The target is a helix-turn-helix protein from Luteimonas.

Target sequence: MSIWATIVCDLEGQGWSLTELGKAIGLSPQAVSDIKQGRTKAPSGMAAVRLHEIHQRIVQPAANDDTAPTEGEGTGNG

Starting nanobody, numbered sequentially along the chain: QVQLVESGGGSVQAGGSLRLSCAASGKTDSIGTMGWFRQAPGKEREGVAALATDDGETYYADSVKGRFTVSLDNAKNTVYLQMNSLKPEDTALYYCAASEFSLSLSSLPRLVDYWGQGTQVTVSA

Modelled complex:
């Protein structure tokens, strides 16, 4: 299994669909499936960069995931 | 690098409508998705709606489909959430969110790059 097929499988294990991955990296779902199944060895240039970046963020999430405002930090306008 | 400012929150009776706005400023060329999340006190934040800025695709949580509409003014980099037929269960702090990736609503939570401050929506029975 290529490293790229492994990356796709890892992201599916994290709840990503092939459609969602394709959208995020600029490929059709079929093109992502081809990578997953080994029919295509690697994605093209920018798709590879994006796929790798998403994998790093999802599989190895940053320690600062609490930066999201999950409580009433905003100012309300009445 | 990107700042998000929400407005339009407030109080309304059940069945009423509100429109939220989220203006993005800064390096807005890098934004691939803008979306709305909400959180009631003591509950997990949940995705409400999202819009991919590159192709205009929109996504909605099942609980708001048919009632809420997300839209984008490209010229102003401002996303809107039109909320119709509001219910008390829609009461929450609503947050604008942006990601550099082109994402669906289900993918967005783990890849948000920028958050707004939040705007309160309160729906009375």
């Amino acid at each position: 299994m290529s490293i790229w097929a492994t990356i796709v499988c890892d992201l599916e294990g994290q709840g990503w669909s092939l459609t969602e991955l394709g959208k995020a990296i600029g490929l059709s779902p079929q093109a992502v499936s081809d990578i997953k199944q080994g029919r295509t060895k690697a994605p093209s240039g920018m798709a590879a960069v994006r796929l790798h970046e998403i994998h790093q963020r999802i599989v190895q999430p940053a320690a600062n995931d609490d930066t999201a405002p999950t409580e009433g930090e905003g100012t309300g306008n009445g | 690098q990107v700042q998000l400012v929400e407005s339009g929150g407030g109080s309304v009776q059940a069945g009423g409508s509100l429109r939220l706005s989220c203006a993005a400023s800064g390096k807005t060329d890098s934004i691939g998705t803008m979306g709305w999340f909400r959180q009631a006190p003591g509950k997990e934040r949940e995705g409400v709606a999202a819009l991919a800025t590159d192709d205009g695709e929109t996504y909605y949580a099942d609980s708001v489909k048919g009632r809420f509409t997300v839209s984008l003014d490209n010229a102003k980099n401002t996303v809107y959430l039109q909320m119709n037929s509001l219910k008390p269960e829609d009461t929450a702090l609503y947050y604008c969110a942006a990601s550099e990736f082109s994402l669906s609503l289900s993918s967005l939570p783990r890849l948000v790059d920028y958050w707004g401050q939040g705007t309160q929506v309160t729906v009375s029975a």

All structures and binding effects here are computed from modelled interfaces, not measured.

What F101S produces is much weaker predicted binding than the starting design. Phe101, in CDR3, rests against the target's helical residues Arg50, Glu53 and Ile54, and with serine the model cannot place the nanobody reliably. A small polar side chain probably leaves bare the surface that the ring covers.

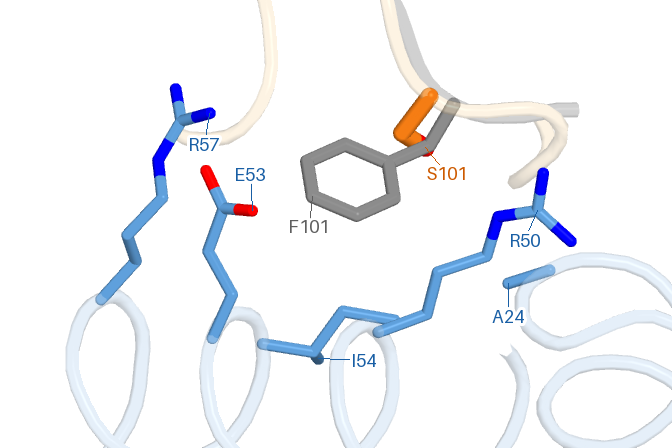
F101S laid onto the earlier pose near target Arg50, Glu53 and Ile54, with the old side chain gray, the new one orange and target residues blue. Here and below, any dashes link polar atoms that lie close in one sampled model; only those that persist from model to model count as bonds in the text.

L111M is expected to come out ahead of the starting design, and becomes the incumbent. Leu111 in CDR3 lies against the target's Trp16, Ile54, Arg57 and Ile58. Methionine keeps all these partners and, as the pose shifts, adds a hydrogen bond from its backbone to Arg57. Its flexible chain may settle more easily into this largely hydrophobic patch.

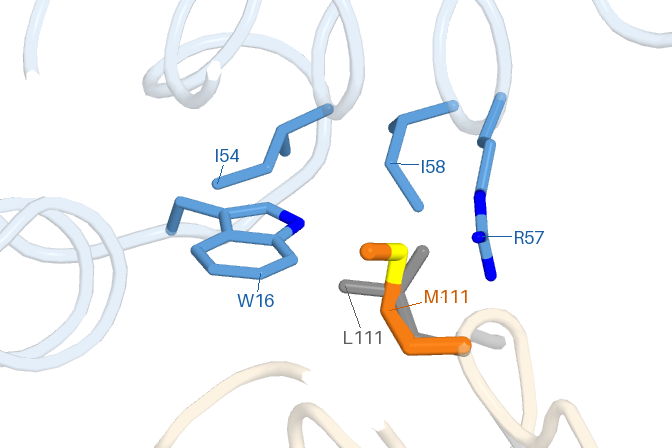
L111M beside target Trp16, Ile54, Arg57 and Ile58.

With F101W+S102D, predicted recognition of the target deteriorates sharply. The candidate replaces the ring at 101 and its neighbour Ser102, which hydrogen-bonds to the target's Lys23 side chain and Ala24 backbone. No dependable pose emerges. Tryptophan may be too bulky, or aspartate may disturb the loop, but the two effects cannot be separated.

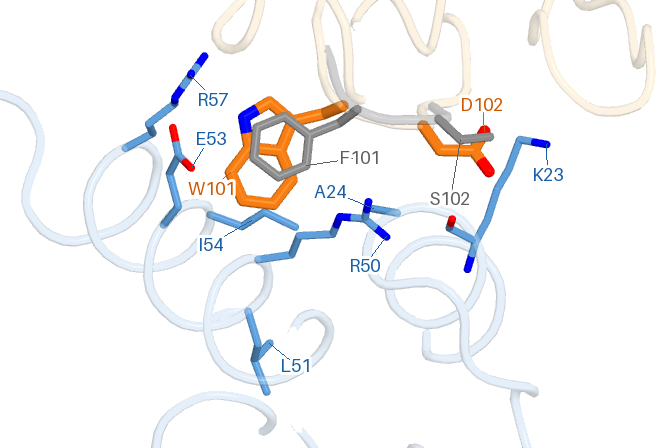
F101W+S102D laid onto the earlier pose near target Lys23, Ala24, Arg50, Glu53 and Ile54.

Once Y59S+L103I is in the sequence, predicted affinity is lower. Tyr59 in CDR2 leans on the target's Lys23, while serine makes no lasting contact. In CDR3, Ile103 touches the target's Trp16 as leucine does. The pose moves: Ser107 gains a hydrogen bond to the target's Glu20, but Ser106 loses its own, and Ser102 loses its backbone bond to Ala24. Either substitution could be responsible.

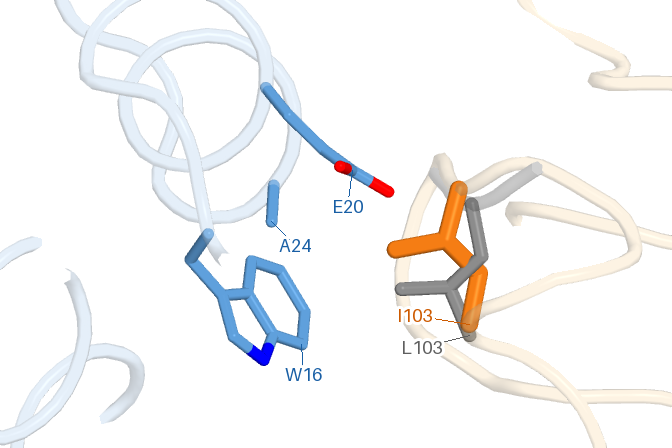
L103I near target Trp16, Glu20 and Ala24, with the old binder laid onto the new pose.

D55K+F101I yields far weaker modelled binding and no trustworthy pose. Asp55 in CDR2 forms a salt bridge with the target's Lys23, so lysine here would turn attraction into repulsion. Isoleucine also removes the aromatic ring at 101, and both changes are plausible causes.

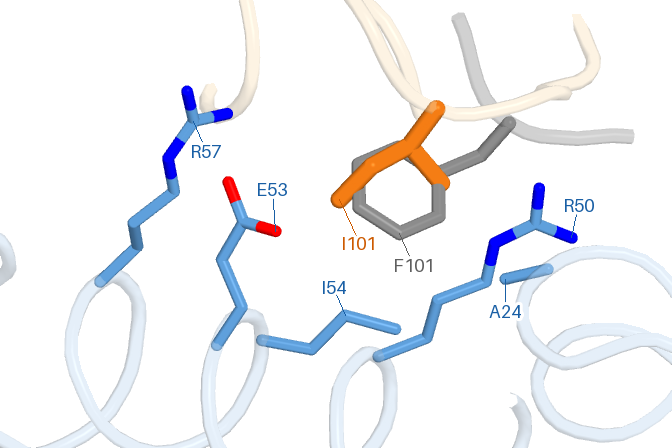
F101I near target Arg50, Glu53 and Ile54.

If A52Y+S102T is tested, it should fall far behind the incumbent. Ala52 in CDR2 only grazes the target's Lys23, and Ser102 bonds to that same lysine. The model finds no convincing placement for this candidate. A large ring at 52 or an extra methyl at 102 might crowd the area, though no contacts are available to show it.

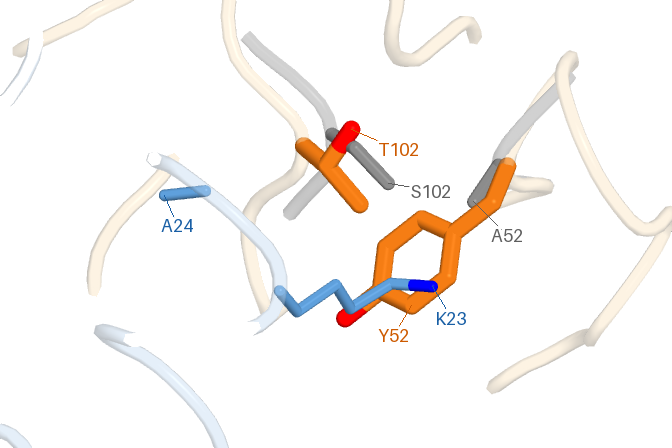
A52Y+S102T laid onto the earlier pose near target Lys23 and Ala24.

Should F101Y+D113A be made, recognition is predicted to worsen. Tyr101 still covers the target's Arg50 and Ile54, and now hydrogen-bonds to Glu53. Further along CDR3, Ala113 gives up the salt bridge that aspartate makes with the target's Arg57. The lost charge pair is a reasonable suspect, but the tyrosine may also carry a cost.

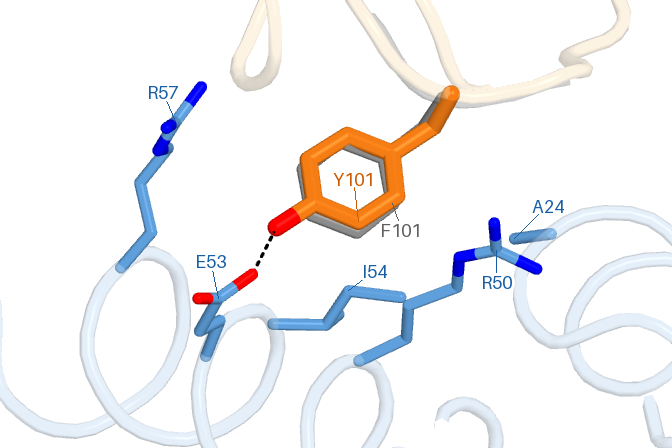
F101Y beside target Arg50, Glu53 and Ile54.

With D55N+S104P in place, computed affinity is much lower and the pose is uncertain. Asparagine lacks the charge with which Asp55 pairs with the target's Lys23. Proline lacks the hydroxyl of Ser104, a CDR3 residue that hydrogen-bonds to the target's Glu20, and it also constrains the backbone. Their separate contributions are unknown.

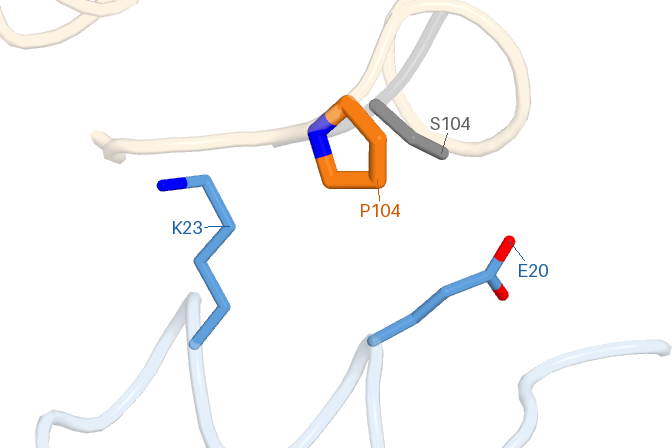
S104P near target Glu20 and Lys23.

What Y59N+F101Q produces is far weaker predicted binding, again without a reliable pose. Both aromatic side chains become polar amides, which probably cannot replace the broad contact of Tyr59 with the target's Lys23 or of Phe101 with Arg50, Glu53 and Ile54.

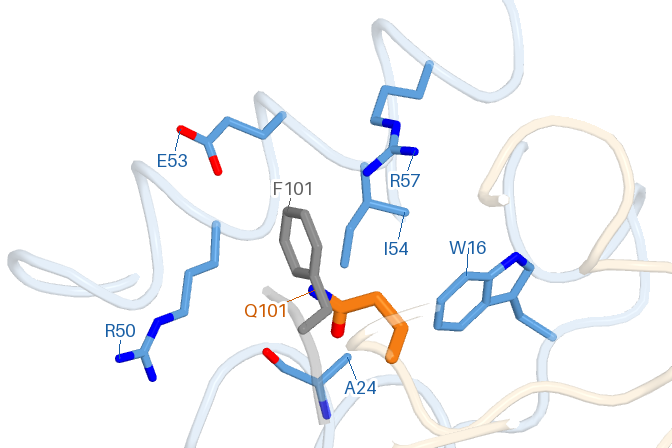
F101Q near target Arg50, Glu53 and Ile54.

S102E+S104I should finish behind the incumbent. Glu102 touches the target's Lys23 but forms no salt bridge, and serine's hydrogen bonds to Lys23 and Ala24 disappear. Ile104 sits against the target's Glu20 without serine's hydrogen bond, and the binder's Asp54 loses a salt bridge to Lys23. Larger side chains may fit this stretch poorly, though neither is tested alone.

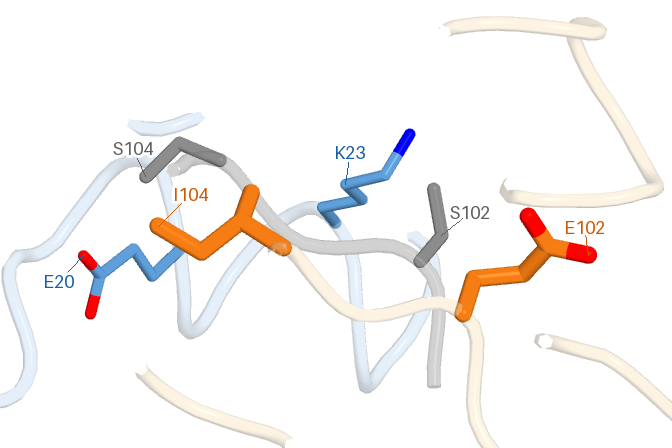
S102E+S104I beside target Glu20 and Lys23.

Should E100K+S106R be made, predicted recognition improves, and this candidate becomes the incumbent. In CDR3, Glu100 has no stable partner, whereas Lys100 forms a salt bridge with the target's Glu53, despite lying near the positive Arg57. Arg106 replaces serine's hydrogen bond to the target's Glu20 with a salt bridge and also bonds to the backbone of Gly15. At the target's Lys23, the binder's Glu57 takes over a salt bridge from Asp54. Matching the target's acidic residues likely helps, but the credit belongs to the pair.

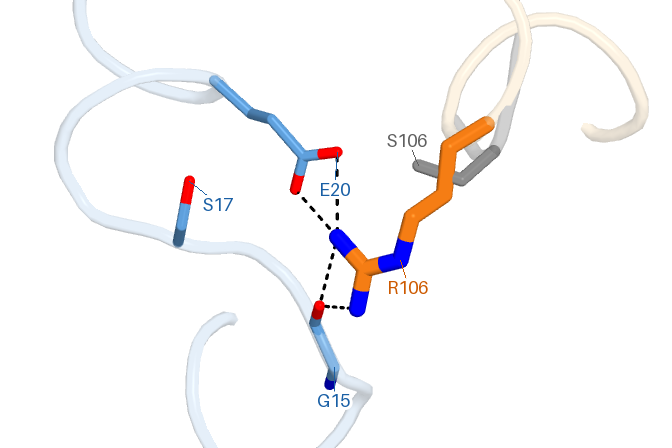
S106R beside target Gly15, Ser17 and Glu20.

Once F101I alone is added, predicted affinity is far lower. Isoleucine still touches the target's Glu53 and Ile54 and reaches Ala24, but loses Arg50. Hydrophobicity by itself seems insufficient here: a flat ring probably spans this surface in a way that a short, branched chain cannot.

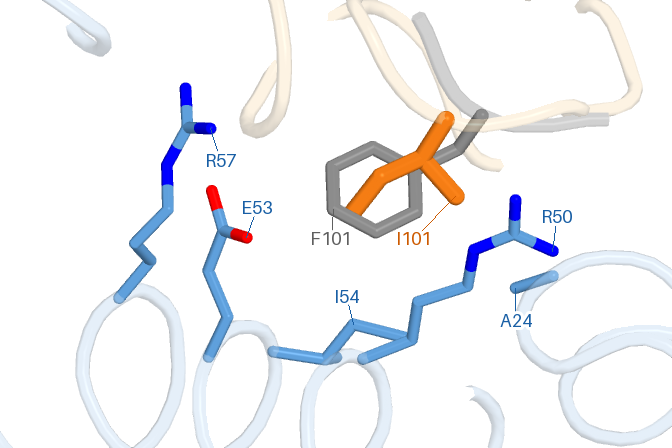
F101I beside target Ala24, Arg50, Glu53 and Ile54.

Y59R gives weaker modelled binding. In the incumbent, Tyr59 both rests on the target's Lys23 and hydrogen-bonds to it, while arginine makes no persistent contact. Its charge may be unwelcome near lysine, but the loss of the ring is the explanation that also fits the earlier serine and asparagine candidates.

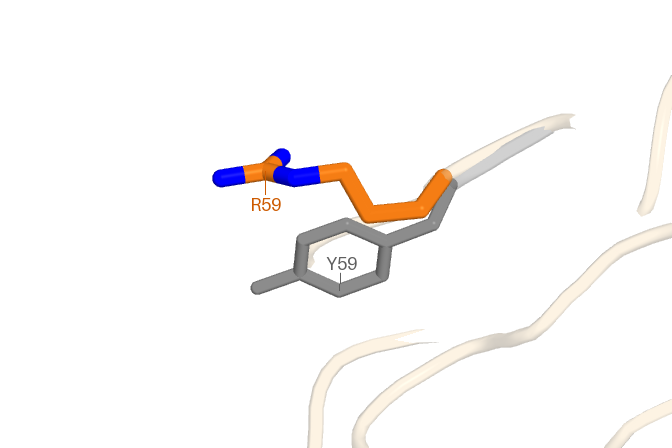
Y59R with the old binder laid onto the new pose and no target residue near enough to draw.

If S107Q+M111L is tested, it should come out ahead, and it is carried forward as the incumbent. Ser107 in CDR3 merely touches the target's Trp16. The longer glutamine lies against Trp16 and Glu20 and hydrogen-bonds to both, as well as to the Gly15 backbone. Restored Leu111 keeps methionine's packing partners but drops the backbone bond to the target's Arg57, and the binder's Glu57 loses its salt bridge to Lys23. Glutamine is the likelier source of the gain, since leucine earlier trails methionine, but it is not tested alone.

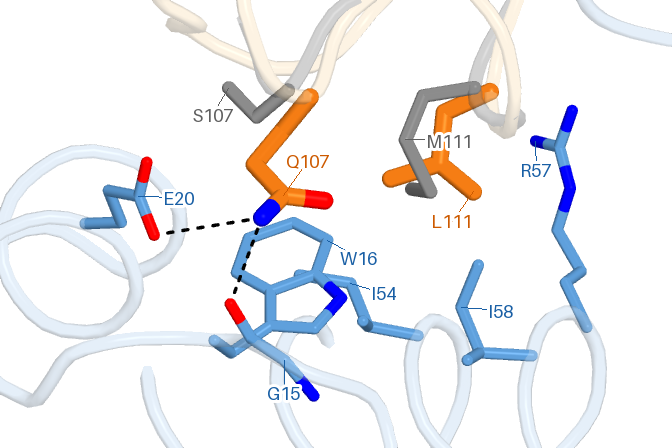
S107Q+M111L near target Gly15, Trp16, Glu20, Ile54, Arg57 and Ile58, with the old binder laid onto the new pose.

With Q107K, predicted recognition continues about unaltered, so the incumbent stays. Lysine keeps the bond to the target's Gly15 backbone and the contact with Trp16 and Glu20, but not the hydrogen bonds to those two. As the pose shifts, the binder's Arg106 loses its bond to Gly15, and its Arg110 trades the target's Gln14 backbone for that of Ile58. Reach may matter more at 107 than the exact polar group.

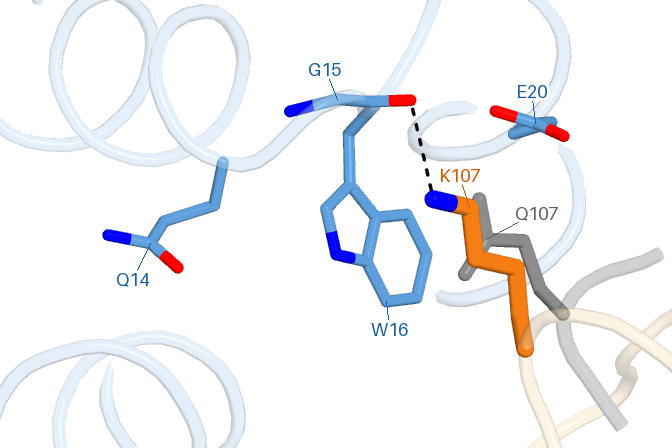
Q107K beside target Gln14, Gly15, Trp16 and Glu20.

Once S102P is in the sequence, computed affinity is essentially unchanged, and the incumbent keeps its serine. Proline nestles against the target's Lys23 and Ala24 without serine's hydrogen bonds to them. Those bonds therefore appear dispensable when a compact residue fits the space.

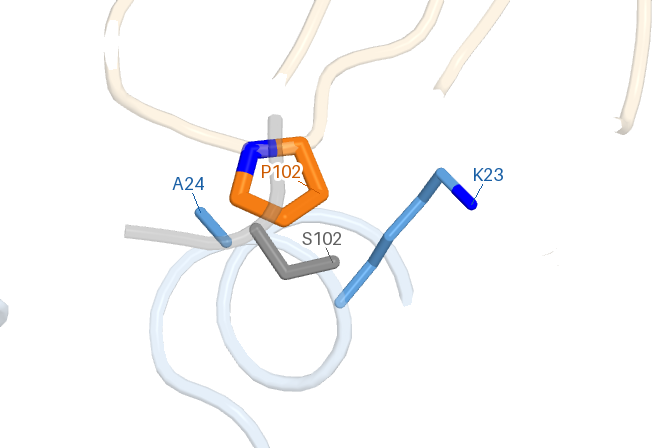
S102P beside target Lys23 and Ala24.

The best design overall carries E100K+S106R+S107Q, with position 111 back at leucine. It is predicted to bind far better than the starting nanobody, through a confidently modelled interface.

Final sequence: QVQLVESGGGSVQAGGSLRLSCAASGKTDSIGTMGWFRQAPGKEREGVAALATDDGETYYADSVKGRFTVSLDNAKNTVYLQMNSLKPEDTALYYCAASKFSLSLRQLPRLVDYWGQGTQVTVSA

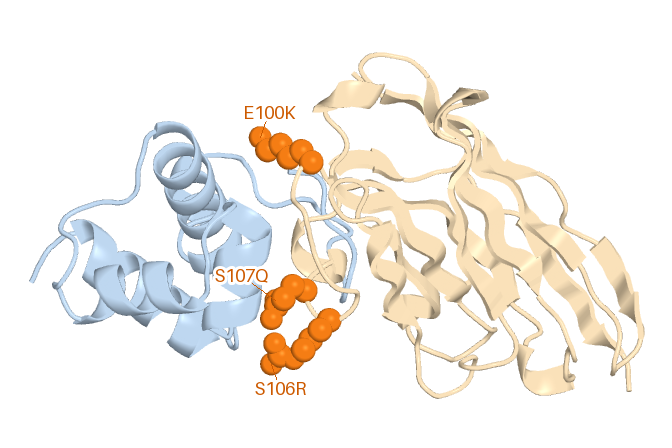
The final complex, with the target pale blue, the binder pale orange and side chains that differ from the start as orange spheres.

The predictions favor an interface carried mainly by CDR3. Phenylalanine at 101, over the target's Arg50, Glu53 and Ile54, has the strongest support, as every candidate that replaces it fares worse. Leu103 covers the target's Trp16, and leucine or methionine at 111 fills the patch formed by Trp16, Ile54, Arg57 and Ile58, with Arg110 alongside contacting Gln14 and Ile58.

Around this core, the predictions favor complementary charges, although the evidence comes from paired substitutions: binder Lys100 with target Glu53, Arg106 with Glu20, Asp55 with Lys23, and Asp113 with Arg57. Position 107 suits a long polar side chain, glutamine or lysine, that reaches the target's Gly15, Trp16 and Glu20. Position 102 accepts a compact serine or proline, and 59 is best left as tyrosine. The changes to avoid are non-aromatic residues at 101, loss of the ring at 59 and, less certainly, removal of the acids at 55 and 113 or replacement of Ser104.